# Nanobody edits against an iron-sulfur cluster assembly accessory protein

An isoleucine on a strand, offering both a greasy side chain and a backbone available for hydrogen bonds, marked this site on an iron-sulfur cluster assembly accessory protein from Spirulinaceae. The binder was a 116-residue nanobody. All structures and binding outcomes were computed, and none was tested by experiment.

Target sequence, possibly a single domain: MVVLSTTAAREIRRLQSLRGQADSVLRLRVASGGCAAWHYVLEWVAAAAPDDCIYLSEGMQIVVDPGSDRHIQALRLDYAEDLMGGGFRFENPQATTTCSCGNSFSR

Starting nanobody: QVQLQESGGGLVQAGGSLRLSCVASGRISSSTLMVWFRQAPGKERKFVAAIQRGQTVYAESVKGRFTISRDNAKNTVHLQMNSLKPEDTAVYYCHSQDHYKGEAYWGKGTQVTVSS

Co-folded model of the target and the binder:
């Protein structure tokens, strides 16, 4: 399950408009590495793939590949201005540790 | 196990309307994600619209023309397609995802052909 806060959804729409990518879809990916075992990647893709896990939040579609989905069973994505990299925050109850940057985790 | 069956496809002139239905044979809760995809000849299957717990999302190419809706009593999802264009010609597939059970299902598809 992936949920966006209202502020995260607003920022995602703003970035999508700024990049001229109104037809693109937000992908959340979990990749190995970073300061912990895994880190989150947000990217824009042309379309949801047939095998994607699809989440709806705040009137937006978020797609997650099957490999990444097993790491994020209850993720909340928030946005705030803070010290750690431009404002997006990943709240993952499944993470046992989170790196000080907030962008990497282990289970 | 859930089986999905689409209906309501056919041939229609540009500017016309069609209403697709997807009936599920097994129980589907309001929290089950229901999706319409479409596949034009020689193209990849593409997202059209989705509904979950009353939230709806549409592909930009169909926003304002198509409406997804759900009748939980009949275990049915609909796609109302208005102002149809030749570009909408495709096989339309019903798809479900249940994230708690880790289950996903596909219908067999229904052909929609929009003539100019």

Numbering runs sequentially along each chain. That isoleucine, target Ile54, initially lay against binder Leu33 and Phe37, while binder Gln97 and His99 hydrogen-bonded to its backbone. Each step edited the best design so far, called the baseline.

## Step 1: tyrosine in place of His99

Next to the baseline, the variant with tyrosine in place of His99 was predicted to bind far worse. The CDR3 histidine had bonded to the backbone of target Ile54 and packed against target Tyr55. The variant could not be placed reliably, perhaps because the larger ring suited that space poorly.

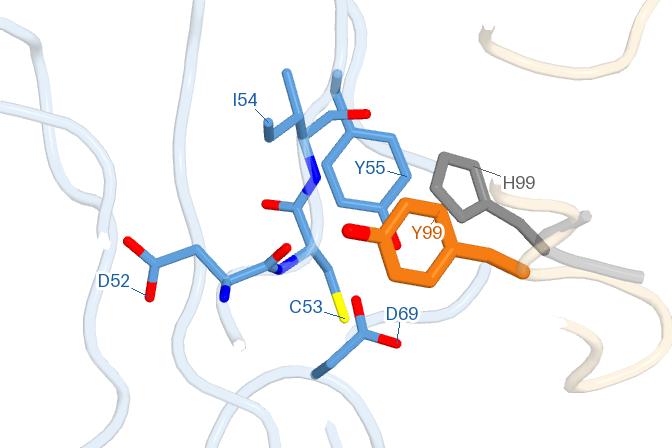
Tyrosine (orange) in place of His99 (gray), overlaid on the earlier pose, with target Asp52, Cys53, Ile54, Tyr55 and Asp69 in blue. Throughout, dashed lines are the polar contacts of just the one model drawn; the text goes by what most predictions agree on, which may be fewer bonds.

## Step 2: asparagine in place of Gln55

Asparagine in place of Gln55 was computed to be highly unfavorable for binding. The CDR2 glutamine had hydrogen-bonded to the backbone of target Glu58. Asparagine kept the amide with less reach, but no dependable model emerged to show whether that mattered.

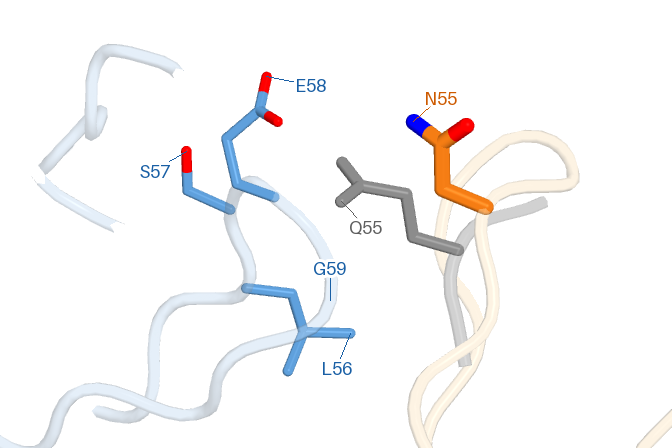
Asparagine in place of Gln55, with target Leu56, Ser57, Glu58 and Gly59.

## Step 3: serine in place of Val35

With serine in place of Val35, predicted binding was far weaker than the baseline's. This CDR1 valine had only grazed target Ile54, and the variant's position was uncertain. A small polar group may have been a poor neighbor for that hydrophobic side chain.

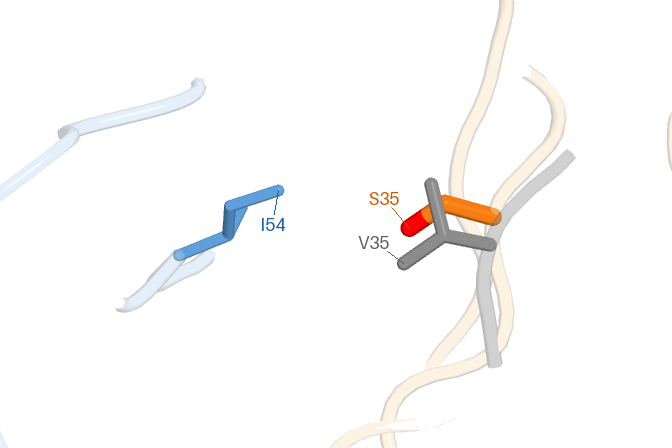
Serine in place of Val35, with target Ile54.

## Step 4: isoleucine in place of Val35

The variant with isoleucine in place of Val35 was predicted to bind worse than the baseline. It added one carbon and stayed hydrophobic, yet gave no trustworthy arrangement. The valine's faint contact with target Ile54 did not explain the loss.

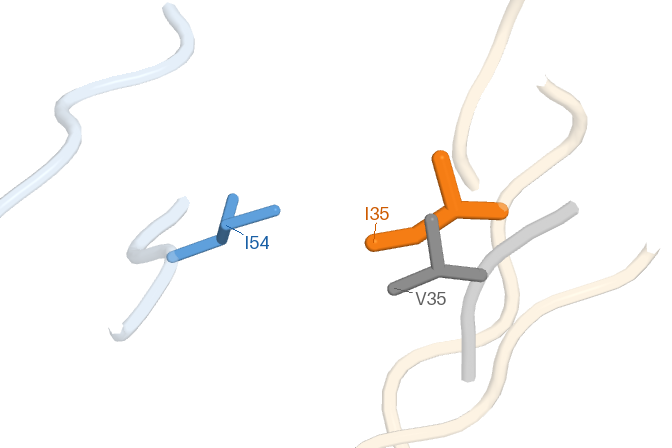
Isoleucine in place of Val35, with target Ile54.

## Step 5: valine in place of Leu33

Valine in place of Leu33 was favorable for modelled binding and entered the baseline. In CDR1, leucine had packed against target Ile54 and Leu56, whereas valine only brushed Ile54. Binder Gln52 gained packing against target Leu56 and binder His99 against target Cys53, although binder Val57 lost target Gly59. The shorter side chain may have let its neighbors settle closer to the strand.

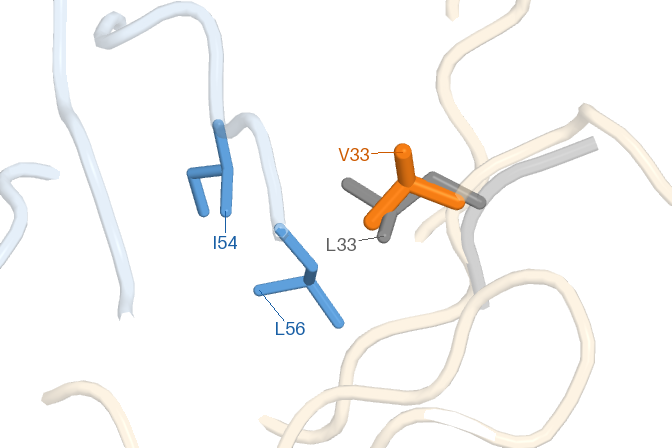
Valine in place of Leu33, with target Ile54 and Leu56.

## Step 6: methionine in place of His99

Against the new baseline, methionine in place of His99 gave far weaker predicted binding. Histidine had packed against target Cys53 and Tyr55 and bonded to the Ile54 backbone. Methionine's side chain lacked a hydrogen-bond donor, but without a reliable model the cause remained open.

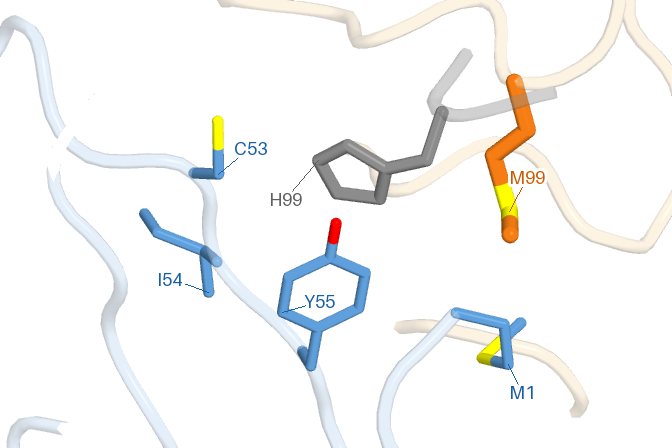
Methionine in place of His99, overlaid on the earlier pose, with target Met1, Cys53, Ile54 and Tyr55.

## Step 7: glycine in place of Val33

The variant with glycine in place of Val33 was expected to bind far worse than the baseline. Valine's contact with target Ile54 had been light, but its removal left no credible complex. Glycine may have opened a cavity or loosened CDR1.

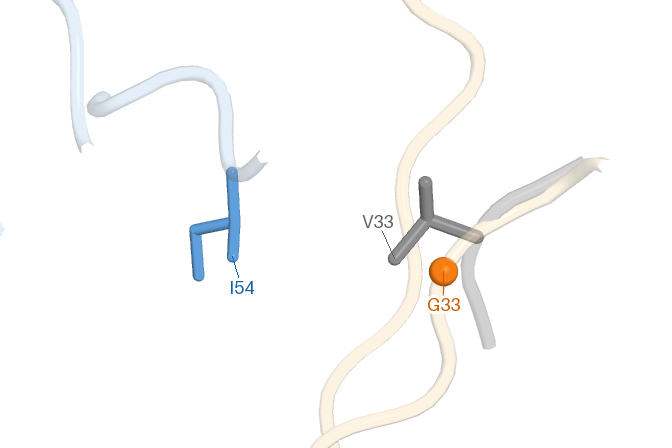
Glycine in place of Val33, with target Ile54.

## Step 8: glycine in place of Arg53

Glycine in place of Arg53 was predicted to favor binding and was carried forward. The CDR2 arginine had scarcely reached target Met1, and glycine made no lasting contact. Direct contacts therefore did not explain the gain, though shedding a bulky, charged side chain may have helped the loop settle.

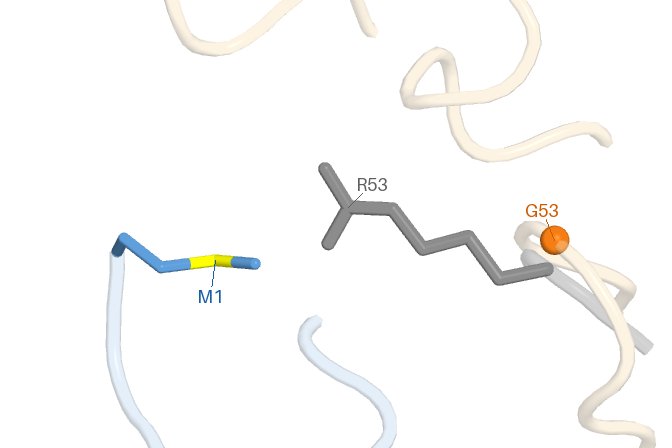
Glycine in place of Arg53, with target Met1.

## Step 9: serine in place of Val33

With serine in place of Val33, computed binding was far weaker. In this baseline the valine packed against target Ile54, while the serine variant could not be positioned with confidence. Taken with leucine and glycine, this suggested a preference for a compact hydrophobic side chain.

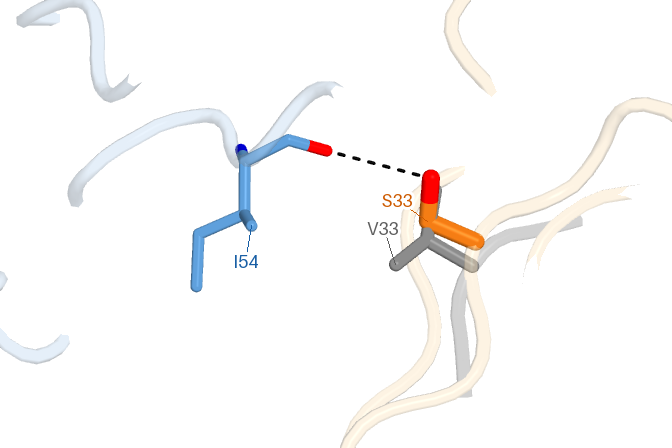
Serine in place of Val33, with target Ile54.

## Step 10: arginine in place of Ala104

The variant with arginine in place of Ala104 was predicted to bind better and became the baseline. The CDR3 alanine had made no sustained contact. Arginine hydrogen-bonded to the backbone of target Pro50, Asp51 and Asp52 and packed against Asp51. Its length and multiple donors probably suited this loop's carbonyls, and its charge may have complemented the aspartates, although no salt bridge was seen.

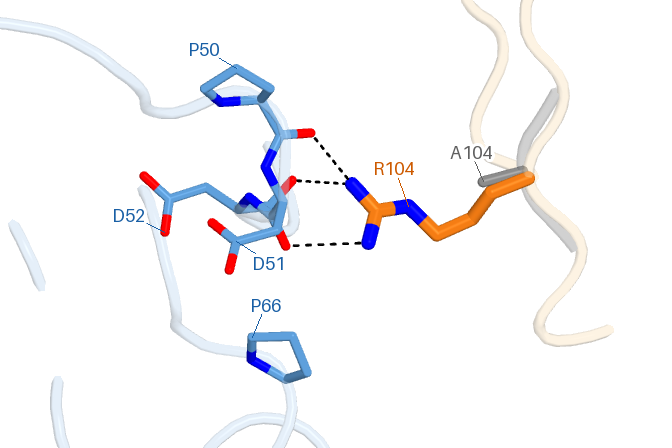
Arginine in place of Ala104, with target Pro50, Asp51, Asp52 and Pro66.

## Step 11: proline in place of His99

Proline in place of His99 had little effect on predicted binding and was not kept. It gave up histidine's contacts with target Cys53 and Ile54, retained packing against target Tyr55, and engaged target Met1 through packing and a backbone-to-backbone hydrogen bond. Binder Arg104 lost its bond to target Pro50. The new contacts may have offset the losses.

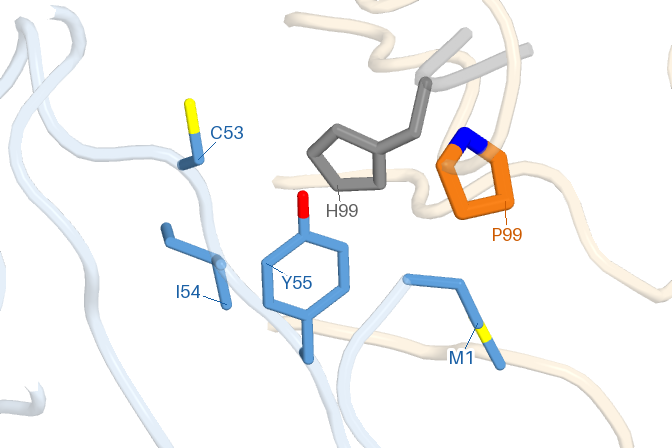
Proline in place of His99, with target Met1, Cys53, Ile54 and Tyr55.

## Step 12: lysine in place of His99

With lysine in place of His99, modelled binding roughly equaled that of the baseline, which stood. Lysine preserved the bond to target Ile54 and the packing against target Tyr55, but not against Cys53. Binder Gln52 lost its bond to the target Leu56 backbone. Because tyrosine and methionine had been tried on earlier baselines, the four replacements gave no simple chemical rule.

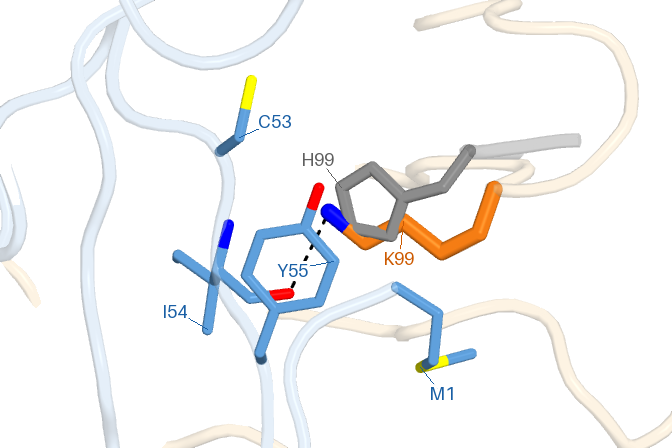
Lysine in place of His99, with target Met1, Cys53, Ile54 and Tyr55.

## Step 13: asparagine in place of Gln55

This time, the variant with asparagine in place of Gln55 was predicted to bind about as well as the baseline, and was set aside. Glutamine now bonded to the backbone of target Leu56, Glu58 and Gly59. Asparagine kept only the Gly59 bond, along with packing against target Leu56 and Ser57. The contrast with step 2 suggested that the intervening edits had made the interface more forgiving.

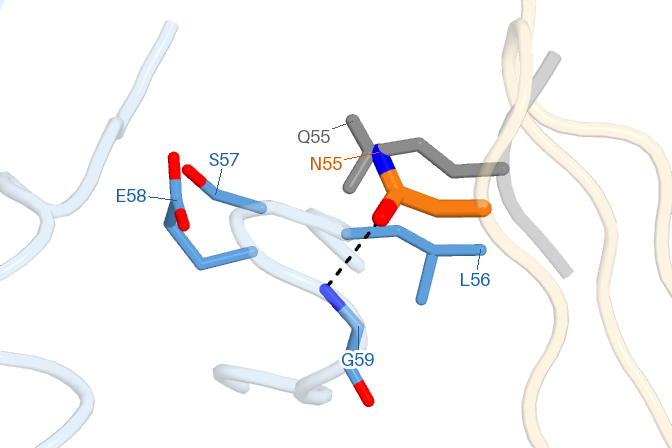
Asparagine in place of Gln55, with target Leu56, Ser57, Glu58 and Gly59.

## Step 14: isoleucine in place of Thr56

Isoleucine in place of Thr56 made little difference to computed binding and was dropped. The CDR2 threonine had grazed target Leu56, and isoleucine grazed both Leu56 and Gly59, while binder Gln55 lost its bond to target Leu56. The position seemed too peripheral to reward added hydrophobicity.

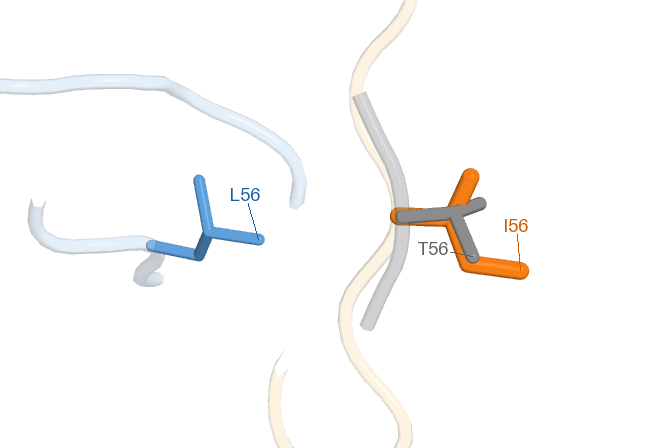
Isoleucine in place of Thr56, with target Leu56.

## Step 15: valine in place of Ala50

With valine in place of Ala50, predicted binding was about equivalent, so alanine stayed. Both packed from CDR2 against target Leu56. However, binder Phe37 lost its packing against target Ile54, binder Gln52 its bond to target Leu56, and binder Gln55 its packing against target Ser57. The extra bulk apparently shifted its neighbors without net benefit.

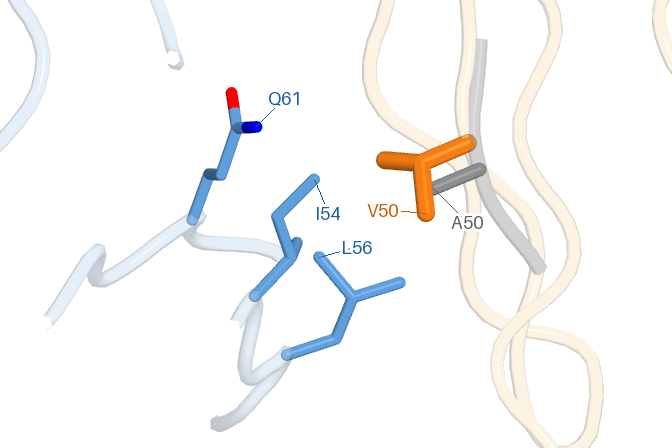
Valine in place of Ala50, with target Ile54, Leu56 and Gln61.

## Step 16: leucine in place of Gln55

The variant with leucine in place of Gln55 was expected to bind about as well as the baseline and was not adopted. Leucine retained only the packing against target Leu56, with none of glutamine's hydrogen bonds. Binder Arg104 also lost its bond to target Pro50 and its packing against Asp51. Glutamine's bonds thus appeared dispensable on this baseline.

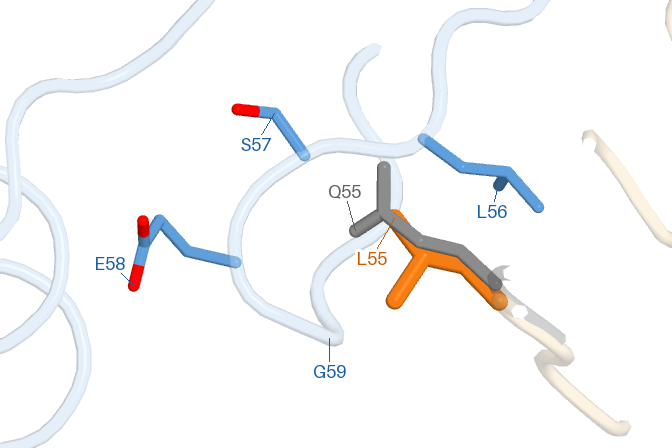
Leucine in place of Gln55, with target Leu56, Ser57, Glu58 and Gly59.

## Step 17: isoleucine in place of Val35

Isoleucine in place of Val35 now had no clear effect on predicted binding, and valine remained. Both packed against target Ile54. Unlike in step 4, the extra carbon was tolerated, possibly because nearby binder position 33 had become smaller, though two other edits had also intervened.

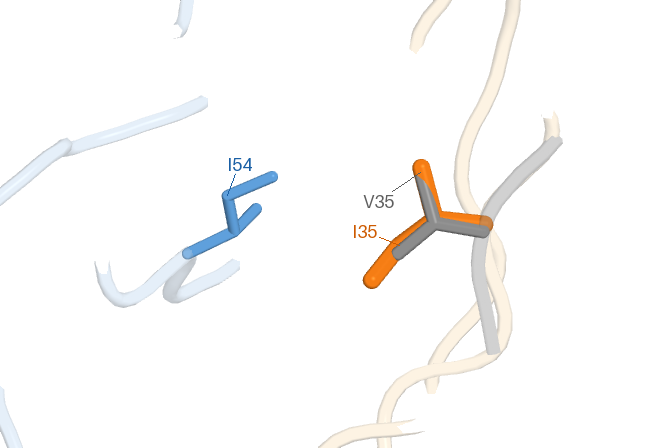
Isoleucine in place of Val35, with target Ile54.

## Step 18: arginine in place of Thr56

With arginine in place of Thr56, computed binding was about equivalent, and the baseline was retained. A marginal contact with target Leu56 gave way to an equally marginal one with target Gly59. The added charge apparently found no partner.

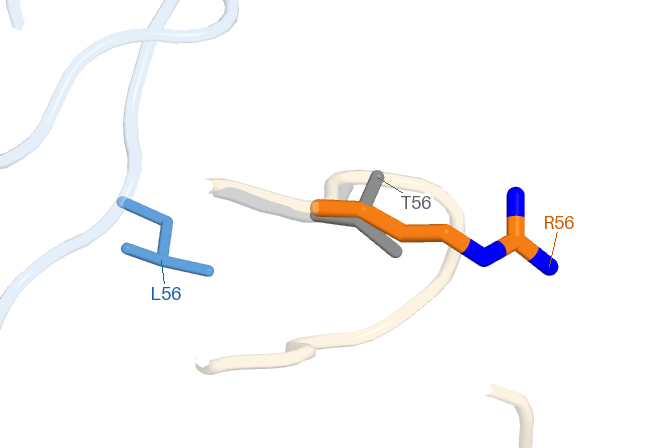
Arginine in place of Thr56, with target Leu56.

## The final design

The best design came from step 10 and carried valine in place of Leu33, glycine in place of Arg53 and arginine in place of Ala104. It was predicted to bind far better than the starting nanobody, with a confidently modelled interface.

Final sequence: QVQLQESGGGLVQAGGSLRLSCVASGRISSSTVMVWFRQAPGKERKFVAAIQGGQTVYAESVKGRFTISRDNAKNTVHLQMNSLKPEDTAVYYCHSQDHYKGERYWGKGTQVTVSS

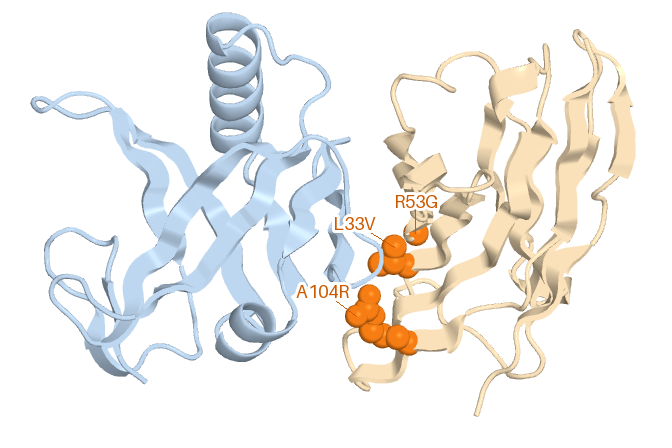
The final complex, with the target pale blue, the binder pale orange and side chains that differ from the start as orange spheres.

## What the predictions favor at this site

The predictions favored hydrophobic cover for target Ile54 and Leu56. Binder Val33, Val35, Phe37 and Phe47 packed against the first, and binder Ala50 and Val57 against the second. Valine suited binder positions 33 and 35, where serine at either, or glycine at 33, was strongly disfavored.

Around that core, the models favored polar side chains bonding to the target's backbone. Binder Gln97 reached target Asp52 and Ile54, binder His99 reached Ile54, and binder Gln52 and Gln55 served the stretch from target Leu56 to Gly59. A long donor at binder position 104, here arginine, suited the target loop from Pro50 to Asp52, beside binder Trp106 on Pro50.

Glycine was preferred to arginine at binder position 53, and larger residues at 35, 50 or 56 brought no predicted gain. Binder positions 55 and 99 tolerated some replacements once all three edits were present, but on earlier baselines the predictions argued strongly against asparagine at 55 and tyrosine or methionine at 99.